Engineer: The target is the sigma factor-binding protein Crl from Enterobacterales.

Target sequence: MGLKSRLIKRFASLGPYLREDQCGDNRFFFDCLAVCVSIKPAPETREFWGWWLELDAQEQTLFYSYRFGLFDKAGNWLDEPIKEPEVQTKVRTTQQDFHIRLKNLVQELEPPFSLSERP

Starting minibinder: PSEKTQLIVRKLFVYAKMGLSEEQKEEIAEQIKKLVDKNELIAFLKDALKRYNDSEETKAFIRDIIELLKQ

Structure prediction before any mutation:
């Protein structure tokens, strides 16, 4: 039984962040649409400032890498710099809150995982 | 649920924090009905309310959207 099969439901319980179609056996992908750019476009084309997270499992360590940017109207993440300080703060707050919950979850796993930033 | 439905749910949780007016909520619900199966979306939103430990403000917003989708 692969790692994905064991962990996918636990990771999904963290909220609407896990992108199951982008997860693999030792790789997990989360993203967060944190701040809507504008509500004027139709919902399917709206863009969001936010972040995405890659977890890579090696032995009993999950290596994490966060990136920040724009979720564009085509549904792709772009490395667009967030220029507005208020938006930066909101995006960072959501990422920090999520990271605390992720850390707590992985410590509860059996066997537990270490969580380390990717080199 | 479909990929479209999942994305809409994720967007709705963002909208919950924006302080939208009643008119804006109504418009969002109307547009969403055109994009996805409303019954699938309602079922997933109800499940999300049970699974996620969200603030009362967020839960209230999601419940408002559910009611608008039923219209």

Analyst: Every structure and outcome here reflects a computed prediction of the interface rather than a laboratory measurement.

Engineer: The first candidate is I28S, in binder helix 2, where Ile28 grazes target Arg46. What happens?

Analyst: Predicted binding is stronger, so this becomes the baseline. Ser28 also just brushes Arg46, and binder Phe13 loses contact with target Pro16. The contacts don't explain the gain.

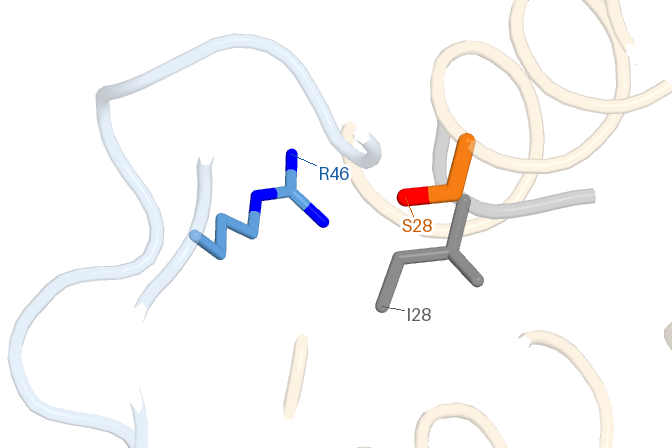
I28S beside target Arg46, with the old side chain gray, the new one orange and target residues blue. Dashes in these pictures mark polar contacts in a single prediction; only those that persist from model to model count as bonds in the text.

Engineer: What about Q24G? Gln24, also in helix 2, lightly touches target Ile39.

Analyst: The calculation disfavors it, and Gln24 stays. Glycine makes no lasting target contact, and its flexibility may weaken the helix.

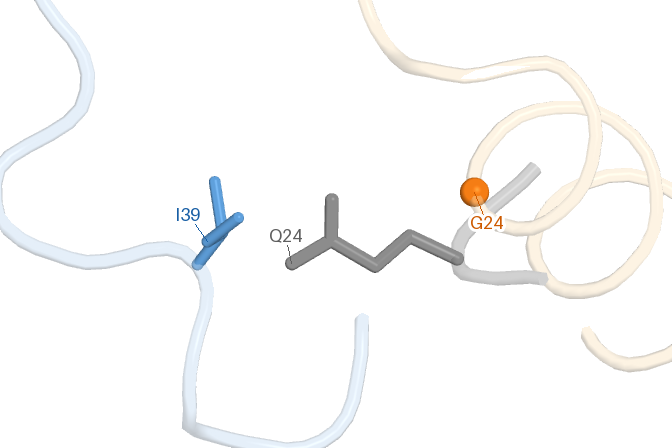
Q24G near target Ile39.

Engineer: Next, S28I comes with I32Y in helix 2. Ser28 brushes target Arg46, while Ile32 has no consistent target contact.

Analyst: This candidate is expected to be a stronger binder and becomes the baseline. Tyr32 rests against target Pro43 and hydrogen-bonds to its backbone. Binder Glu27 gains contact with Pro43 and a salt bridge to target Arg46. Since S28I restores the starting residue, the advance over the start belongs to tyrosine, which probably reaches where isoleucine cannot.

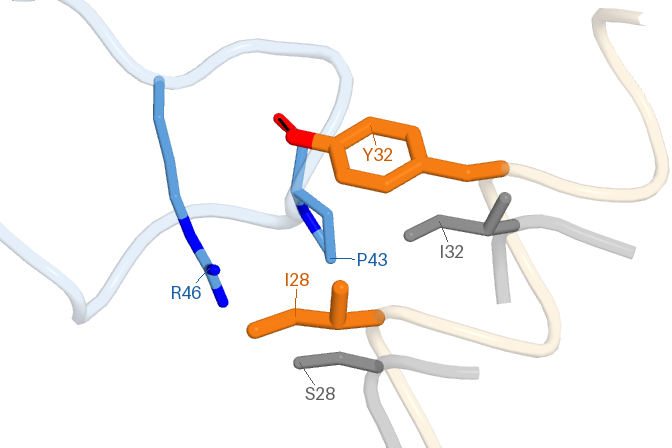
I32Y and S28I with target Pro43 and Arg46.

Engineer: In binder helix 1, Val14 nestles against target Leu33, Ala34, Val35, Cys36 and Phe48. How does V14F fare?

Analyst: Predicted binding is much weaker, so valine stays. Phenylalanine meets the same strand residues, but binder Met18 loses target Cys36 and Ile39. The ring may be too bulky for this hydrophobic patch, displacing its neighbors.

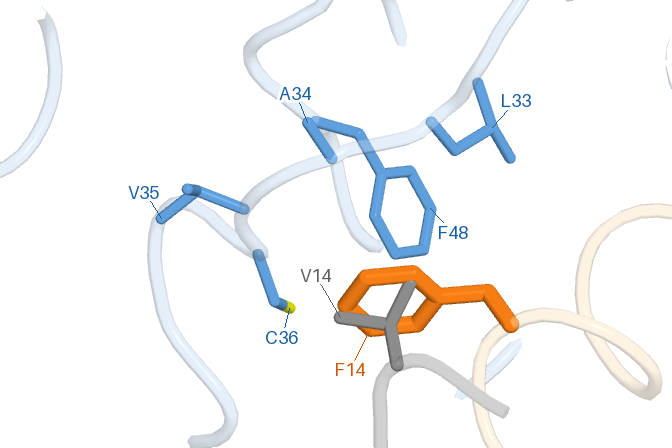
V14F against target Leu33 through Cys36 and Phe48.

Engineer: And Y15S? The adjacent Tyr15 lies against target Arg46 and Phe48.

Analyst: It is predicted to destabilize the complex greatly and is dropped. Serine keeps no steady contact, and binder Glu27 loses its salt bridge to Arg46. The aromatic ring likely supplies a packing surface that serine lacks.

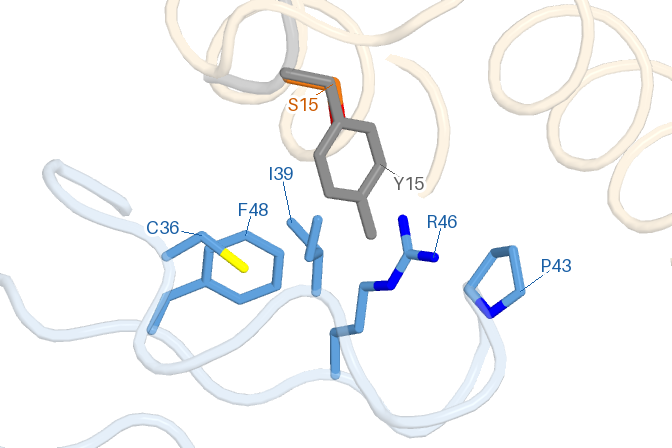
Y15S with target Pro43, Arg46 and Phe48.

Engineer: Glu3, early in binder helix 1, forms a salt bridge with target Arg19 but sits near the like-charged target Asp21. What does E3V do?

Analyst: It is far inferior by the score, and the baseline holds. The binder can no longer be placed reliably. Attraction to Arg19 may matter more than repulsion from Asp21.

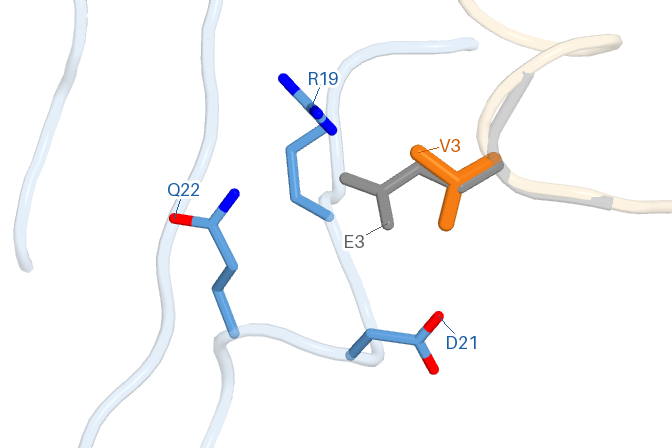
E3V laid onto the baseline pose, near target Arg19, Asp21 and Gln22.

Engineer: How about E27L with I28L in helix 2? Glu27 contacts target Pro43 and pairs with target Arg46, while Ile28 skims both.

Analyst: The pair is strongly disfavored by the calculation and is discarded. Its binding position is uncertain. Losing the salt bridge could contribute, but the mutations' effects can't be separated.

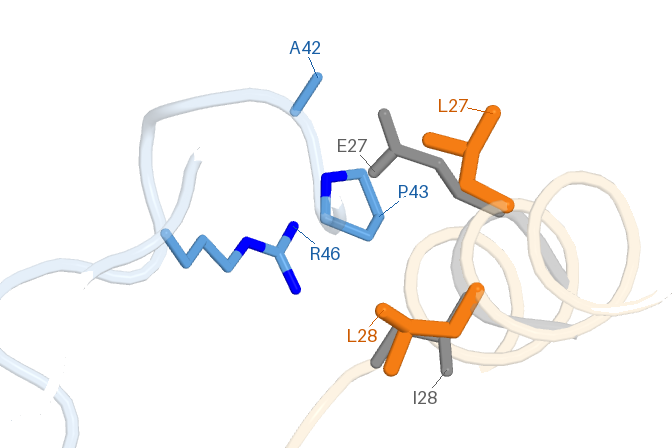
E27L and I28L laid onto the baseline pose, beside target Ala42, Pro43 and Arg46.

Engineer: Gln31 in the same helix leans on target Pro43. What comes of Q31A?

Analyst: It is predicted to stabilize the complex and is carried forward. Ala31 sits against target Pro43 and Glu44. A small, helix-favoring residue plausibly suits this close approach.

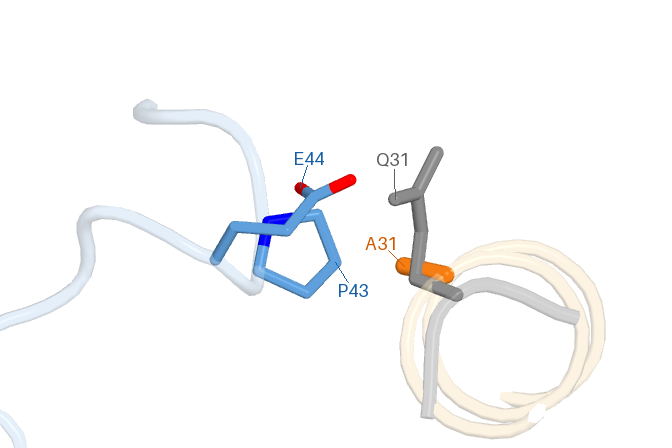
Q31A with target Pro43 and Glu44.

Engineer: Now R10M, F13Y and E27F together. In helix 1, Arg10 hydrogen-bonds to the target's Pro16–Leu18 backbone and pairs with its Asp31, though close to its positive Arg19. Phe13 has no stable contact, and Glu27 meets target Pro43 and Arg46.

Analyst: The calculation favors this candidate, making it the baseline. Met10 lies against target Pro16, Tyr17, Asp31 and Leu33, Tyr13 against Pro16, and Phe27 against Pro43. The replaced residues' salt bridges vanish, but binder Gln6 gains backbone hydrogen bonds to target Pro16 and Leu18. These bonds, nonpolar packing and less repulsion may compensate, though no single mutation can be credited.

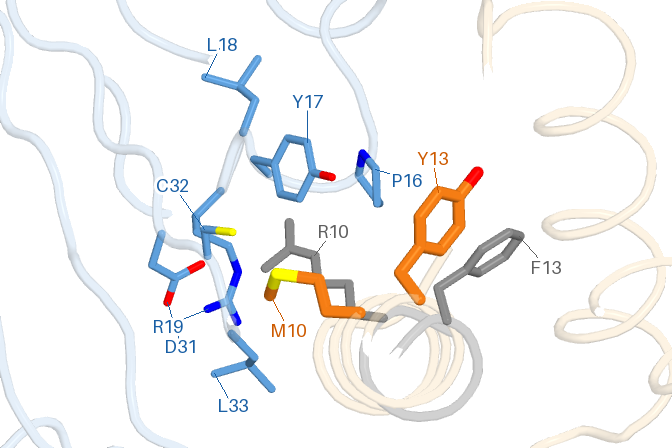
R10M and F13Y with target Pro16 through Arg19 and Asp31 through Leu33.

Engineer: What of Q6W, V14Y and Y52T? Gln6 makes those backbone bonds, Val14 occupies the hydrophobic patch, and Tyr52, in a binder loop, covers target Ser13, Gly15 and Pro16.

Analyst: This is expected to be a much weaker binder, so none is kept. No dependable pose emerges. Crowding at position 14 would fit V14F, but any of the mutations could contribute.

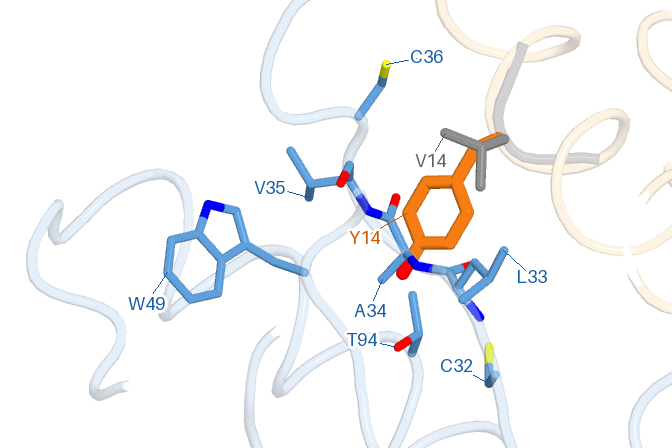
V14Y laid onto the baseline pose, near target Cys32 through Cys36, Trp49 and Thr94.

Engineer: Then M10I with R51W? Met10 spans the target's Pro16 loop and Leu33 strand, while Arg51, in helix 3, grazes target Lys9, Ala12 and Ser13.

Analyst: Predicted binding is far weaker, leaving the baseline in place. The binder's placement is unresolved. Branched isoleucine or bulky tryptophan might fit poorly, but neither is isolated.

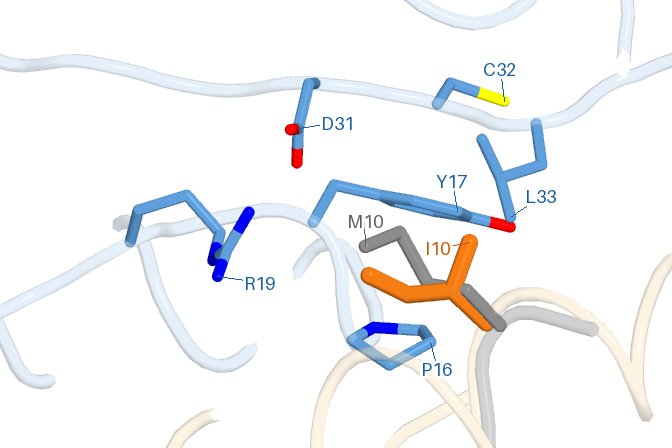
M10I laid onto the baseline pose, with target Pro16, Tyr17, Asp31 and Leu33.

Engineer: Consider Q6H with Q24E. Gln6 bonds to the backbone of target Pro16 and Leu18, and Gln24 just reaches target Ile39.

Analyst: Predicted binding is about the same, so neither is adopted. His6 keeps the Pro16 bond but not the Leu18 bond, Glu24 forms a salt bridge with target Arg46, and binder Met10 loses some packing. Gains and losses may cancel.

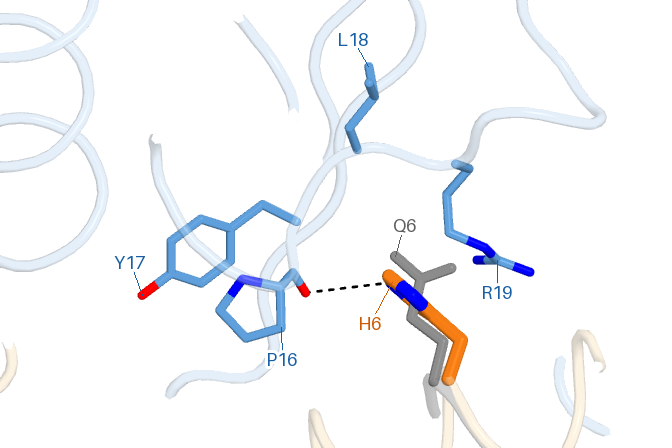
Q6H beside target Pro16 through Arg19.

Engineer: And M10Q with D54S? Met10 touches target Pro16, Tyr17, Asp31 and Leu33, while Asp54, in a binder loop, has no regular partner on Crl.

Analyst: They are roughly level with the baseline by the score, and it stays. Gln10 hydrogen-bonds to the backbone of Pro16, Asp31 and Leu33, but binder Glu3 loses its salt bridge and binder Gln6 its Pro16 bond. This looks like an even trade.

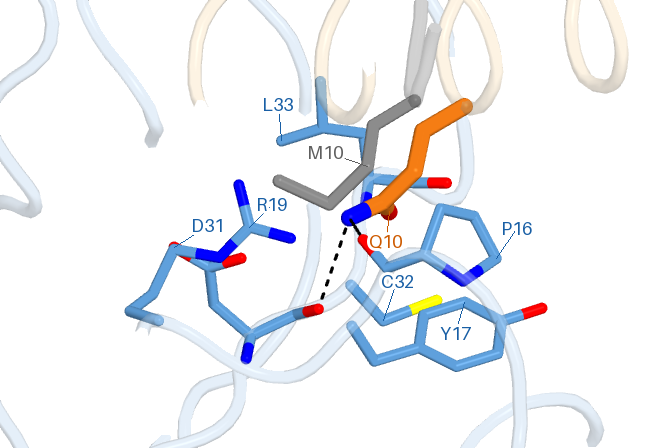
M10Q with target Pro16, Tyr17, Asp31 and Leu33.

Engineer: Leu7 in binder helix 1 rests on target Arg19 and Phe71. How does L7I compare?

Analyst: Predicted binding is essentially unchanged, and leucine remains. Isoleucine meets the same residues, suggesting that either hydrophobic shape fits.

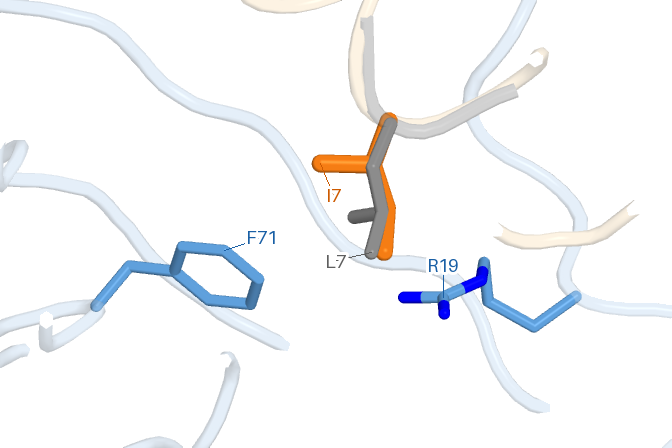
L7I with target Arg19 and Phe71.

Engineer: What about Y52E? Tyr52 lies over target Ser13, Gly15 and Pro16, hydrogen-bonding to the Gly15 backbone.

Analyst: The calculation heavily disfavors it, so tyrosine stays. There is no trustworthy pose to inspect, but a charged carboxylate is probably a poor substitute for a ring covering this uncharged surface.

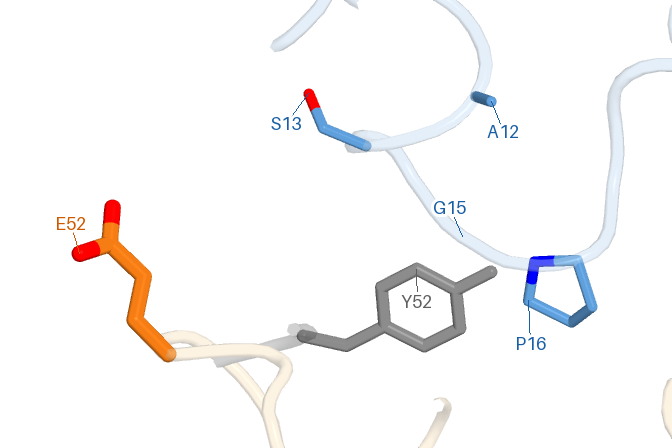
Y52E laid onto the baseline pose, near target Ala12, Ser13, Gly15 and Pro16.

Engineer: And R51S? Arg51 makes only glancing contact with target Lys9, Ala12 and Ser13.

Analyst: It is predicted to destabilize the complex substantially and is set aside. Ser51 still brushes Ser13, and binder Met18 loses target Cys36. These small changes don't account for so large an effect.

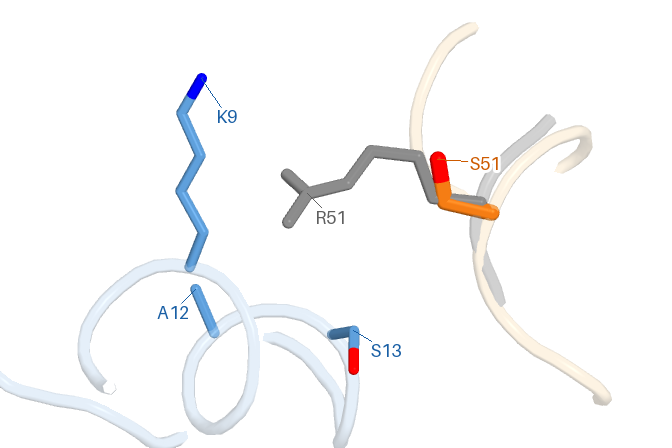
R51S beside target Lys9, Ala12 and Ser13.

Engineer: What happens with E3G? Glu3 lies against target Arg19 and pairs with its charge, near target Asp21.

Analyst: The candidate is expected to be a far weaker binder, and Glu3 is retained. Glycine hardly reaches Arg19. Together with E3V, this suggests that the salt bridge matters, though glycine may also loosen the helix.

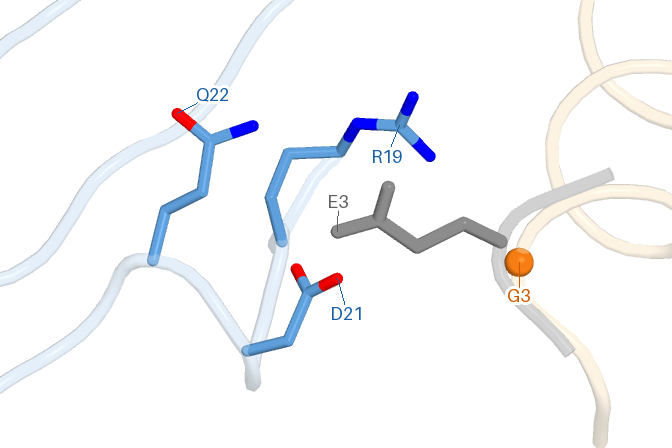
E3G with target Arg19, Asp21 and Gln22.

Engineer: Which candidate ranks highest overall?

Analyst: The baseline carrying R10M, F13Y, E27F, Q31A and I32Y, whose predicted binding is much stronger than the starting design's.

Its sequence: PSEKTQLIVMKLYVYAKMGLSEEQKEFIAEAYKKLVDKNELIAFLKDALKRYNDSEETKAFIRDIIELLKQ

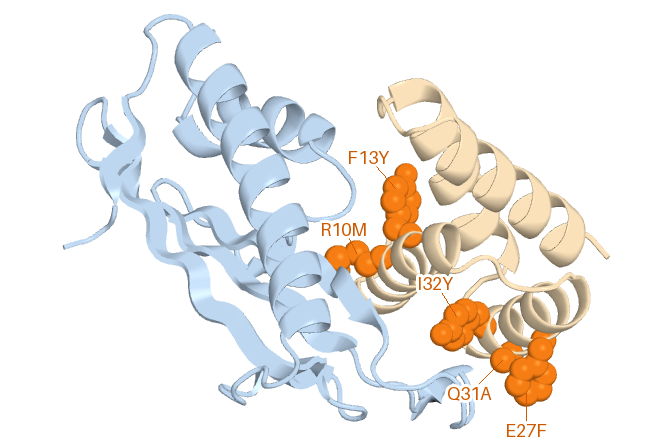
The final complex, with Crl pale blue, the binder pale orange and side chains that differ from the start as orange spheres.

Engineer: What does Crl want from a binder?

Analyst: The predictions favor a helix with compact, hydrophobic Val14 on the target's Leu33–Cys36 strand, aromatic Tyr15 against target Phe48, and acidic Glu3 beside target Arg19. Binder position 7 accepts leucine or isoleucine.

Around the target's Pro16 loop, they favor the binder's aromatic Tyr52, a hydrogen-bonding residue at position 6, and probably an uncharged, flexible one at position 10. At target Pro43, they favor tyrosine at binder position 32 beside a small alanine at 31. Binder Tyr13 and Phe27 add packing, but are supported only as part of a combination.

The predictions argue against a large ring at binder position 14, losing the rings at 15 or 52, removing the acid at 3, or placing glycine at 24. They also favor keeping Arg51, however slight its modelled contacts appear.